Target, a bacterial plasmid stabilization system protein: MWQVEYTKRFLKELAALPAEIKSRIEPIVFQFLESDNPFALGYLEKMKGYADKYKIRVGDYRIGLTVDAPTKTLICQRVAHRRDIYRIFP

Starting binder, a nanobody numbered sequentially along its chain: DVQLQESGGGLVQAGGSLRLSCAASGSLSSFFVVGWWRQAPGKEREFVARIFLGDDAALADSVKGRFTISIDSAENTLALQMNRLKPEDTAVYYCFAIRRKQYWGQGTQVTVSS

Computed backbone of the complex, before any changes:
Amino acid sequence: MWQVEYTKRFLKELAALPAEIKSRIEPIVFQFLESDNPFALGYLEKMKGYADKYKIRVGDYRIGLTVDAPTKTLICQRVAHRRDIYRIFP
Amino acid sequence: DVQLQESGGGLVQAGGSLRLSCAASGSLSSFFVVGWWRQAPGKEREFVARIFLGDDAALADSVKGRFTISIDSAENTLALQMNRLKPEDTAVYYCFAIRRKQYWGQGTQVTVSS
Repeated sequence: MWQVEYTKRFLKELAALPAEIKSRIEPIVFQFLESDNPFALGYLEKMKGYADKYKIRVGDYRIGLTVDAPTKTLICQRVAHRRDIYRIFP
Repeated sequence: DVQLQESGGGLVQAGGSLRLSCAASGSLSSFFVVGWWRQAPGKEREFVARIFLGDDAALADSVKGRFTISIDSAENTLALQMNRLKPEDTAVYYCFAIRRKQYWGQGTQVTVSS
């Protein structure tokens, strides 16, 4: 079973998103990612050039995650509009 | 390191009301999200309601207009007021809170008889 953690910055960024996008992201990060194999769910895309960085696309928004494989932990690091996310994550 | 304790569950007739409470071992204001999920027998756990940053509340469509979520700062408790209860509301209700990770209570049984 994989665990999910959240940075303060991620949670503040999520809280500030428009309600429609927030409602779509919340089930993913608070429910679905805590699974036996989150990589099989179809949400996680590996970021090119990084061993441990992934993203999730939800509409025009992107969630940046770090994978800590030894602890089976996904760390939700950032969430922002696709035009902004790659300046702040990784 | 965080403990959540639910109370207020029980047996109630359809159309009735119950008020659930959740007490935390630390200040509820230290969490970014607090809320309630429920699980009926043989079903997956289902979202009920949550408060983001203390004042941004959302409820599942199935409970809107019947349930109200609130924080009592003086008592340091999270509450779920459940009105016009239906048999379909029968479930174990879990308090949850989010800081760096998710924290869950042990659950309290709510049974709504027809």

The site is mostly helical. The target offers nonpolar L11, L14, A15 and F30, charged K22 and E26, and a strand running from Q3 to Y6. The binder starts with CDR1 against target K8, L11 and K12, CDR2 around K22 and E26, and CDR3 on Y6 and F30. All structures and binding changes here are computed by a model, not measured.

## Candidate 1: V33I/F52R/R100Y

The V33I/F52R/R100Y variant's predicted binding falls far below that of the running best, the starting design. No reliable pose emerges, so the new contacts are unknown. Binder F52 normally rests on target L14, A15, K22 and E26, and arginine may suit that partly nonpolar patch poorly, though the other swaps could also contribute.

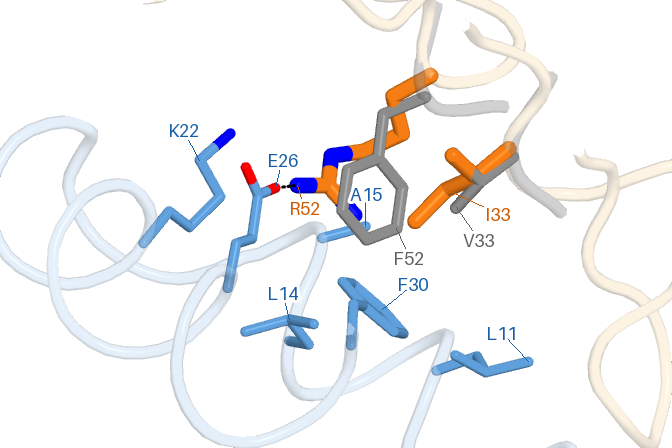
F52R and V33I near target L14, K22, E26 and F30, with old side chains gray, new ones orange and target residues blue. Here and below, any dashes link polar atoms that lie close in one sampled model; a bond that most other predictions lack is treated as absent in the text.

## Candidate 2: V33A

The model says V33A weakens the interface. Valine touches target F30, while alanine makes no lasting contact and is probably too short. Binder F52 also loses target L14, and binder F32 trades target K8 for A15.

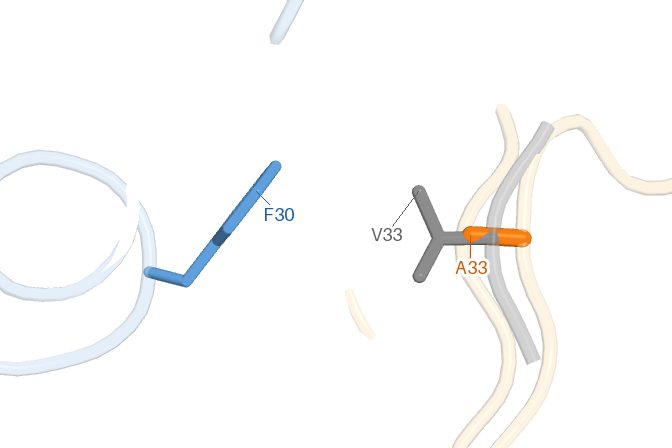
V33A beside target F30.

## Candidate 3: F32W/L53V/D56E

Compared with the running best, the binder carrying F32W/L53V/D56E shows a predicted loss of affinity. W32 still covers target K8, L11 and K12, and E56 keeps the salt bridge to target K22. The shorter V53 lets go of target A15, a possible cause that this combination cannot isolate.

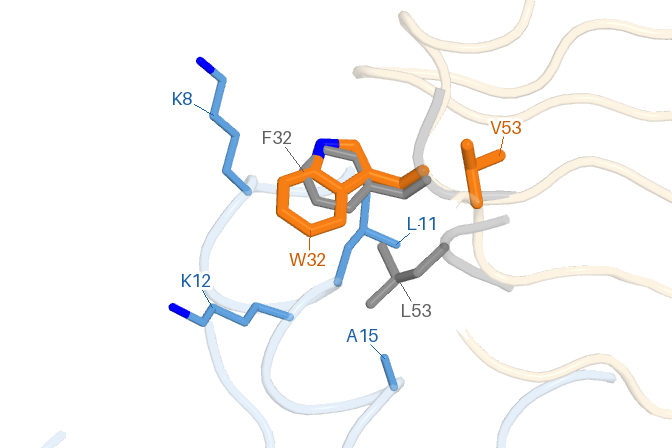
F32W and L53V with target K8, L11, K12 and A15.

## Candidate 4: A58E

The computed verdict on A58E is worse binding. Alanine has no regular partner, whereas glutamate lands near target E26. Repulsion between the two carboxylates is the likely cost in this version of the binder.

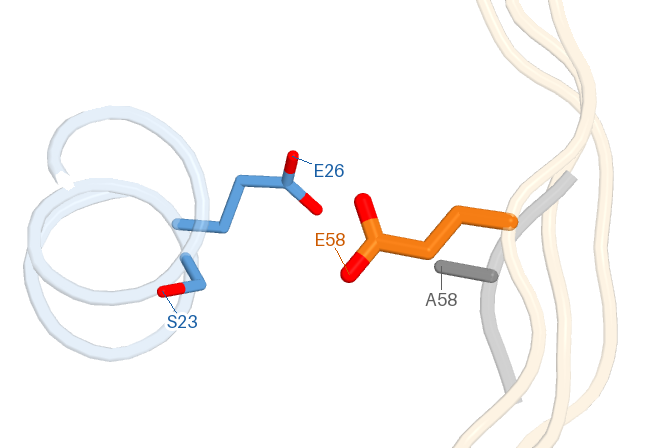
A58E near target S23 and E26.

## Candidate 5: R50G/F52M/D56L

The takeaway for R50G/F52M/D56L is that predicted binding deteriorates sharply, and the model cannot place the binder with confidence. The swaps remove the charges behind two salt bridges, R50 to target E26 and D56 to target K22, along with the F52 ring. Together they probably strip CDR2 of its main anchors.

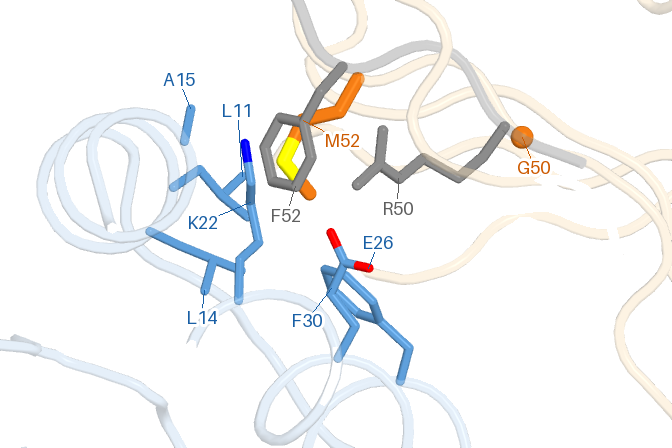
F52M and R50G with target L14, A15, K22 and E26.

## Candidate 6: F52I/I98Y/R100H

The F52I/I98Y/R100H variant is predicted to underperform the running best by a wide margin. There is no dependable pose to inspect. The binder again lacks a ring at 52, and tyrosine may be too bulky where I98 fits against target Y6, L11 and F30.

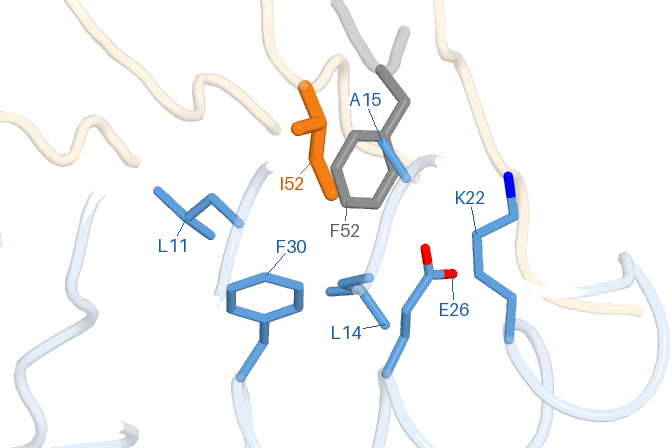
F52I among target L14, A15, K22 and E26.

## Candidate 7: F52Y/D55Y/K101R

According to the model, F52Y/D55Y/K101R strengthens the interface, making this the running best. Y52 keeps the phenylalanine's packing and adds a hydrogen bond to target E26, whose carboxylate is a natural partner for a hydroxyl. Y55 lies on target A15 and A16, where aspartate has no stable contact. R101, like the lysine, only grazes the target strand. The tyrosines offer the clearest explanation, but neither is tested alone.

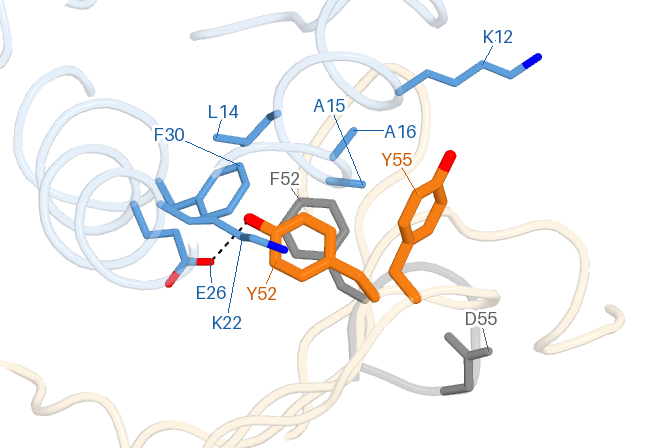
F52Y and D55Y with target A15, A16, K22 and E26.

## Candidate 8: R50F/R99F/R100F

Against the running best, R50F/R99F/R100F brings a large loss of expected affinity. F50 rests on target E26 and F30 but cannot replace the salt bridge to E26. F100 keeps the backbone hydrogen bond to target Y6, yet loses the packing and salt bridge that R100 now makes with target E5. Position 99 stays marginal. Binder D56 also releases target K22, so lost charge pairing plausibly outweighs the added nonpolar surface.

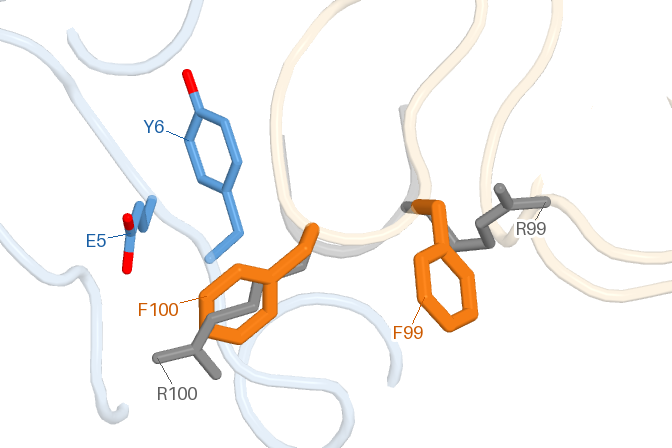
R100F and R99F beside target E5 and Y6.

## Candidate 9: Y55R/I98M/R99N

For Y55R/I98M/R99N, the modelled verdict is much worse binding, with no trustworthy pose. Arginine puts a charge where Y55 covers target A15 and A16, and flexible methionine replaces I98 at target Y6, L11 and F30. Either could disturb the packing, and a role for the peripheral R99N cannot be excluded.

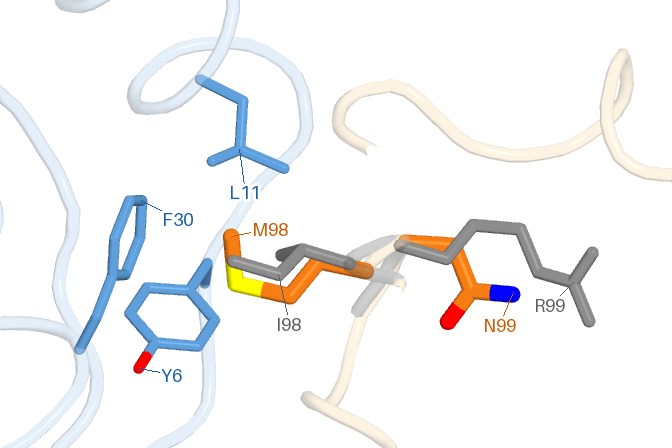
I98M and R99N near target Y6, L11 and F30.

## Candidate 10: Y52F/R99F/Q102L

With Y52F/R99F/Q102L, the upshot is that predicted binding deteriorates. F52 gives up the hydrogen bond to target E26. L102 still touches target F30 but loses the glutamine's hydrogen bonds to Y6 and the F30 backbone. Binder R100 also leaves target E5. New packing, including F99 on target K8, apparently does not repay these losses.

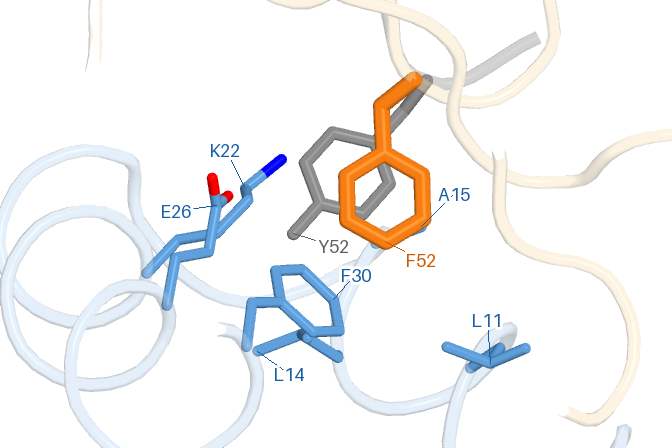
Y52F with target L14, A15, K22 and E26.

## Candidate 11: F32A

The F32A variant's computed binding roughly parallels the running best, and the swap is not kept. Phenylalanine spans target K8, L11 and K12, while alanine reaches only L11. Contact with the two flexible lysines seems to add little.

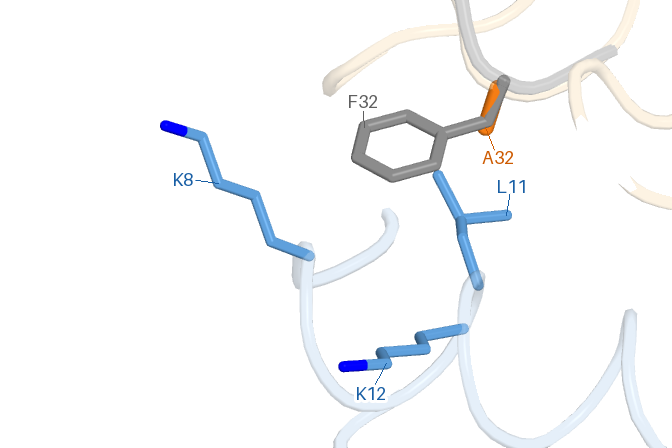
F32A beside target K8, L11 and K12.

## Candidate 12: L28I/A58E/Q102A

The model finds that L28I/A58E/Q102A strengthens the interface, and all three swaps carry forward. Position 28 has no steady contact before or after. E58 forms a salt bridge with target K22, taking over from binder D56. A102 retains only packing on target Y6, dropping the glutamine's hydrogen bonds. Elsewhere, binder W37 gains target E26 and P27, and binder R50 bonds to the backbone of target A19.

A58E alone is unfavorable in candidate 4, so its effect may depend on its surroundings. Perhaps the smaller residue at 102 lets the binder settle with E58 facing the lysine, although the swaps from candidate 7 are also present.

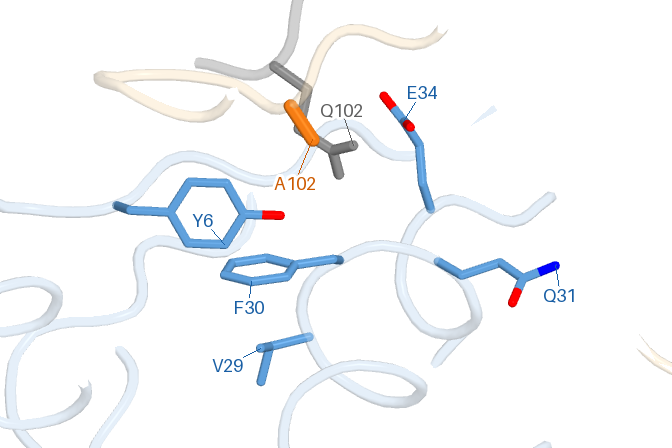
Q102A near target Y6, F30 and Q31.

## Candidate 13: R50G/Y52W/Y55F

Relative to the running best, the binder carrying R50G/Y52W/Y55F shows a steep drop in predicted affinity. Glycine erases the R50 network, which includes hydrogen bonds to target A19 and S23 and a salt bridge to E26. W52 reaches target F30 but loses E26, and F55 holds target A15 without A16. Target E26 thus loses both polar partners, a likely part of the cost.

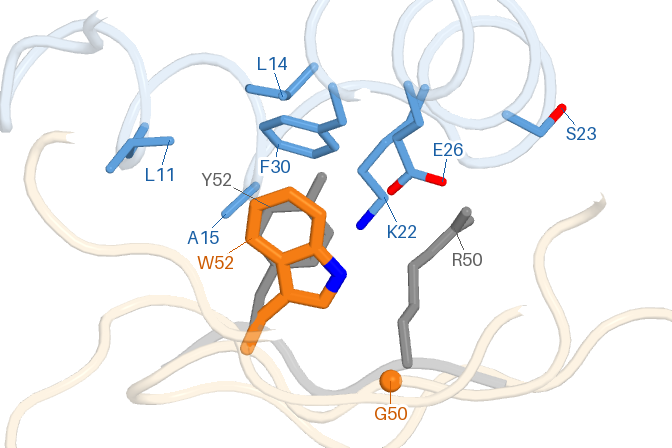
Y52W and R50G with target K22, S23, E26 and F30.

## Candidate 14: Y55N/E58Q/R101Y

The model's verdict on Y55N/E58Q/R101Y is that binding worsens. N55 only brushes target A15, and neutral Q58 cannot keep the salt bridge to target K22. Binder R50 loses its bond to target A19. Position 101 moves its hydrogen bond and packing from target Q3 to E5, roughly an even trade, so the CDR2 losses look the likelier cause.

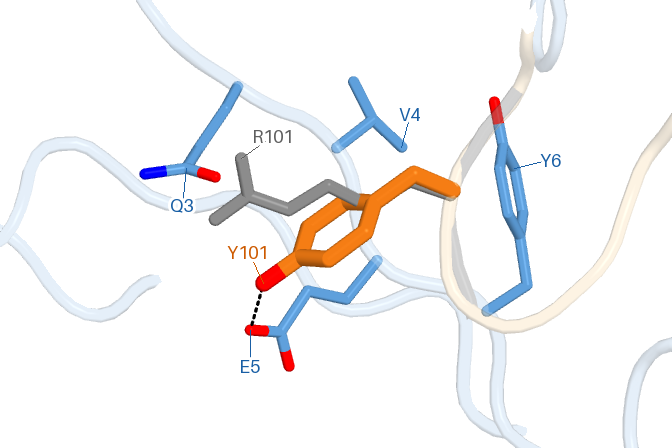
R101Y along target Q3, V4, E5 and Y6.

## Candidate 15: R100S

The takeaway for R100S is that predicted binding holds about steady, and the running best keeps its arginine. Serine gives up the packing and salt bridge with target E5 but preserves the backbone hydrogen bond to target Y6. This suggests that the side chain matters little here.

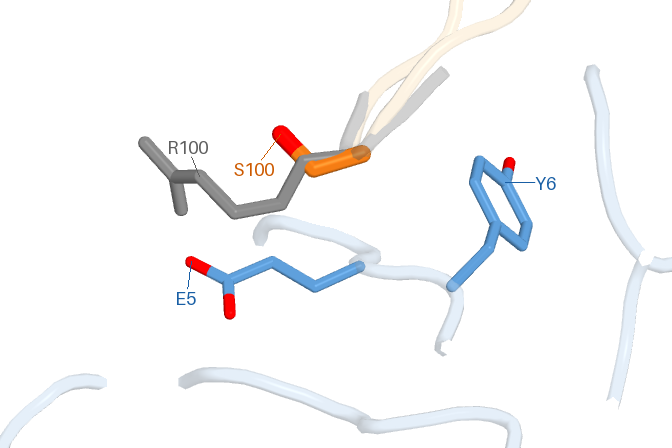
R100S beside target E5 and Y6.

## Candidate 16: I98A

The I98A variant outperforms the running best in modelled binding and replaces it. Isoleucine touches target Y6, L11 and F30. Alanine keeps only F30, but binder F96 now meets that ring too. Trimming the branched side chain may let CDR3 sit more comfortably, which would fit the poor showing of the combinations with tyrosine or methionine here.

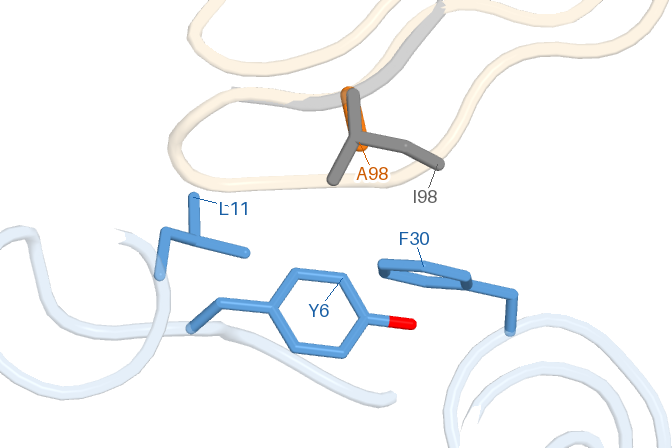
I98A with target Y6, L11 and F30.

## Candidate 17: E58K

Next to the running best, the binder carrying E58K shows lower computed affinity, so glutamate stays. Reversing the charge breaks the salt bridge to target K22, and the new lysine merely skims target A19 and S23. Binder D56 picks up target K22 again, but binder R50 loses its hydrogen bonds to A19 and S23. E58 may therefore help position R50 as well as pair with the target.

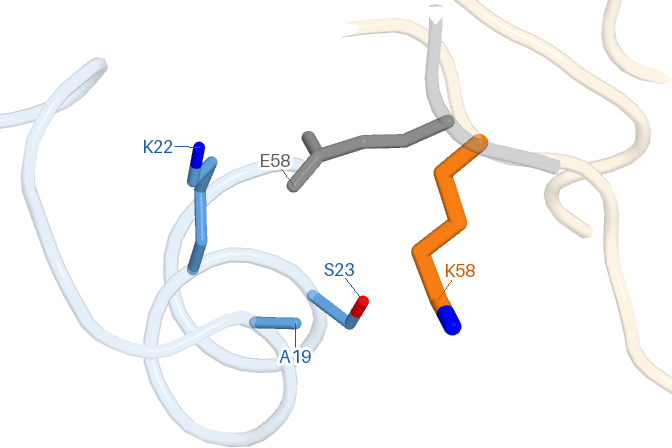
E58K near target A19, K22 and S23.

## The resulting design

The overall best is candidate 16, which carries L28I/F52Y/D55Y/A58E/I98A/K101R/Q102A. It has a confidently modelled interface and is predicted to bind far better than the start.

Final sequence: DVQLQESGGGLVQAGGSLRLSCAASGSISSFFVVGWWRQAPGKEREFVARIYLGYDAELADSVKGRFTISIDSAENTLALQMNRLKPEDTAVYYCFAARRRAYWGQGTQVTVSS

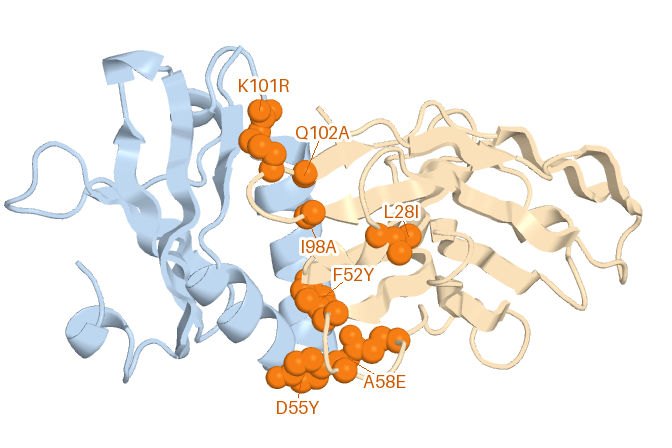
The whole final complex, with the target pale blue, the binder pale orange and side chains that differ from the start as orange spheres.

The predictions favor a CDR2 that combines aromatic packing with matched charges. Tyrosine at 52 covers target L14, A15 and K22 while bonding to E26, and tyrosine at 55 covers target A15 and A16. Arginine at 50 pairs with target E26, and glutamate at 58 suits the site when it can reach target K22. The evidence for 50, 52 and 55 comes only from combined swaps.

Around target Y6 and F30, the predictions favor small side chains: alanine at 98 and, less certainly, at 102, with binder F96 and W104 resting on F30. Binder position 100 holds the target strand through its backbone, while R101 reaches target Q3, V4, E5 and E34. Alanine at 32 and serine at 100 are each tolerated.

The changes to avoid are a positive charge at 58 and, at least in the starting design, alanine at 33. Combinations that remove R50, put a nonaromatic residue at 52, replace Y55 or lengthen the side chain at 98 also lower predicted binding.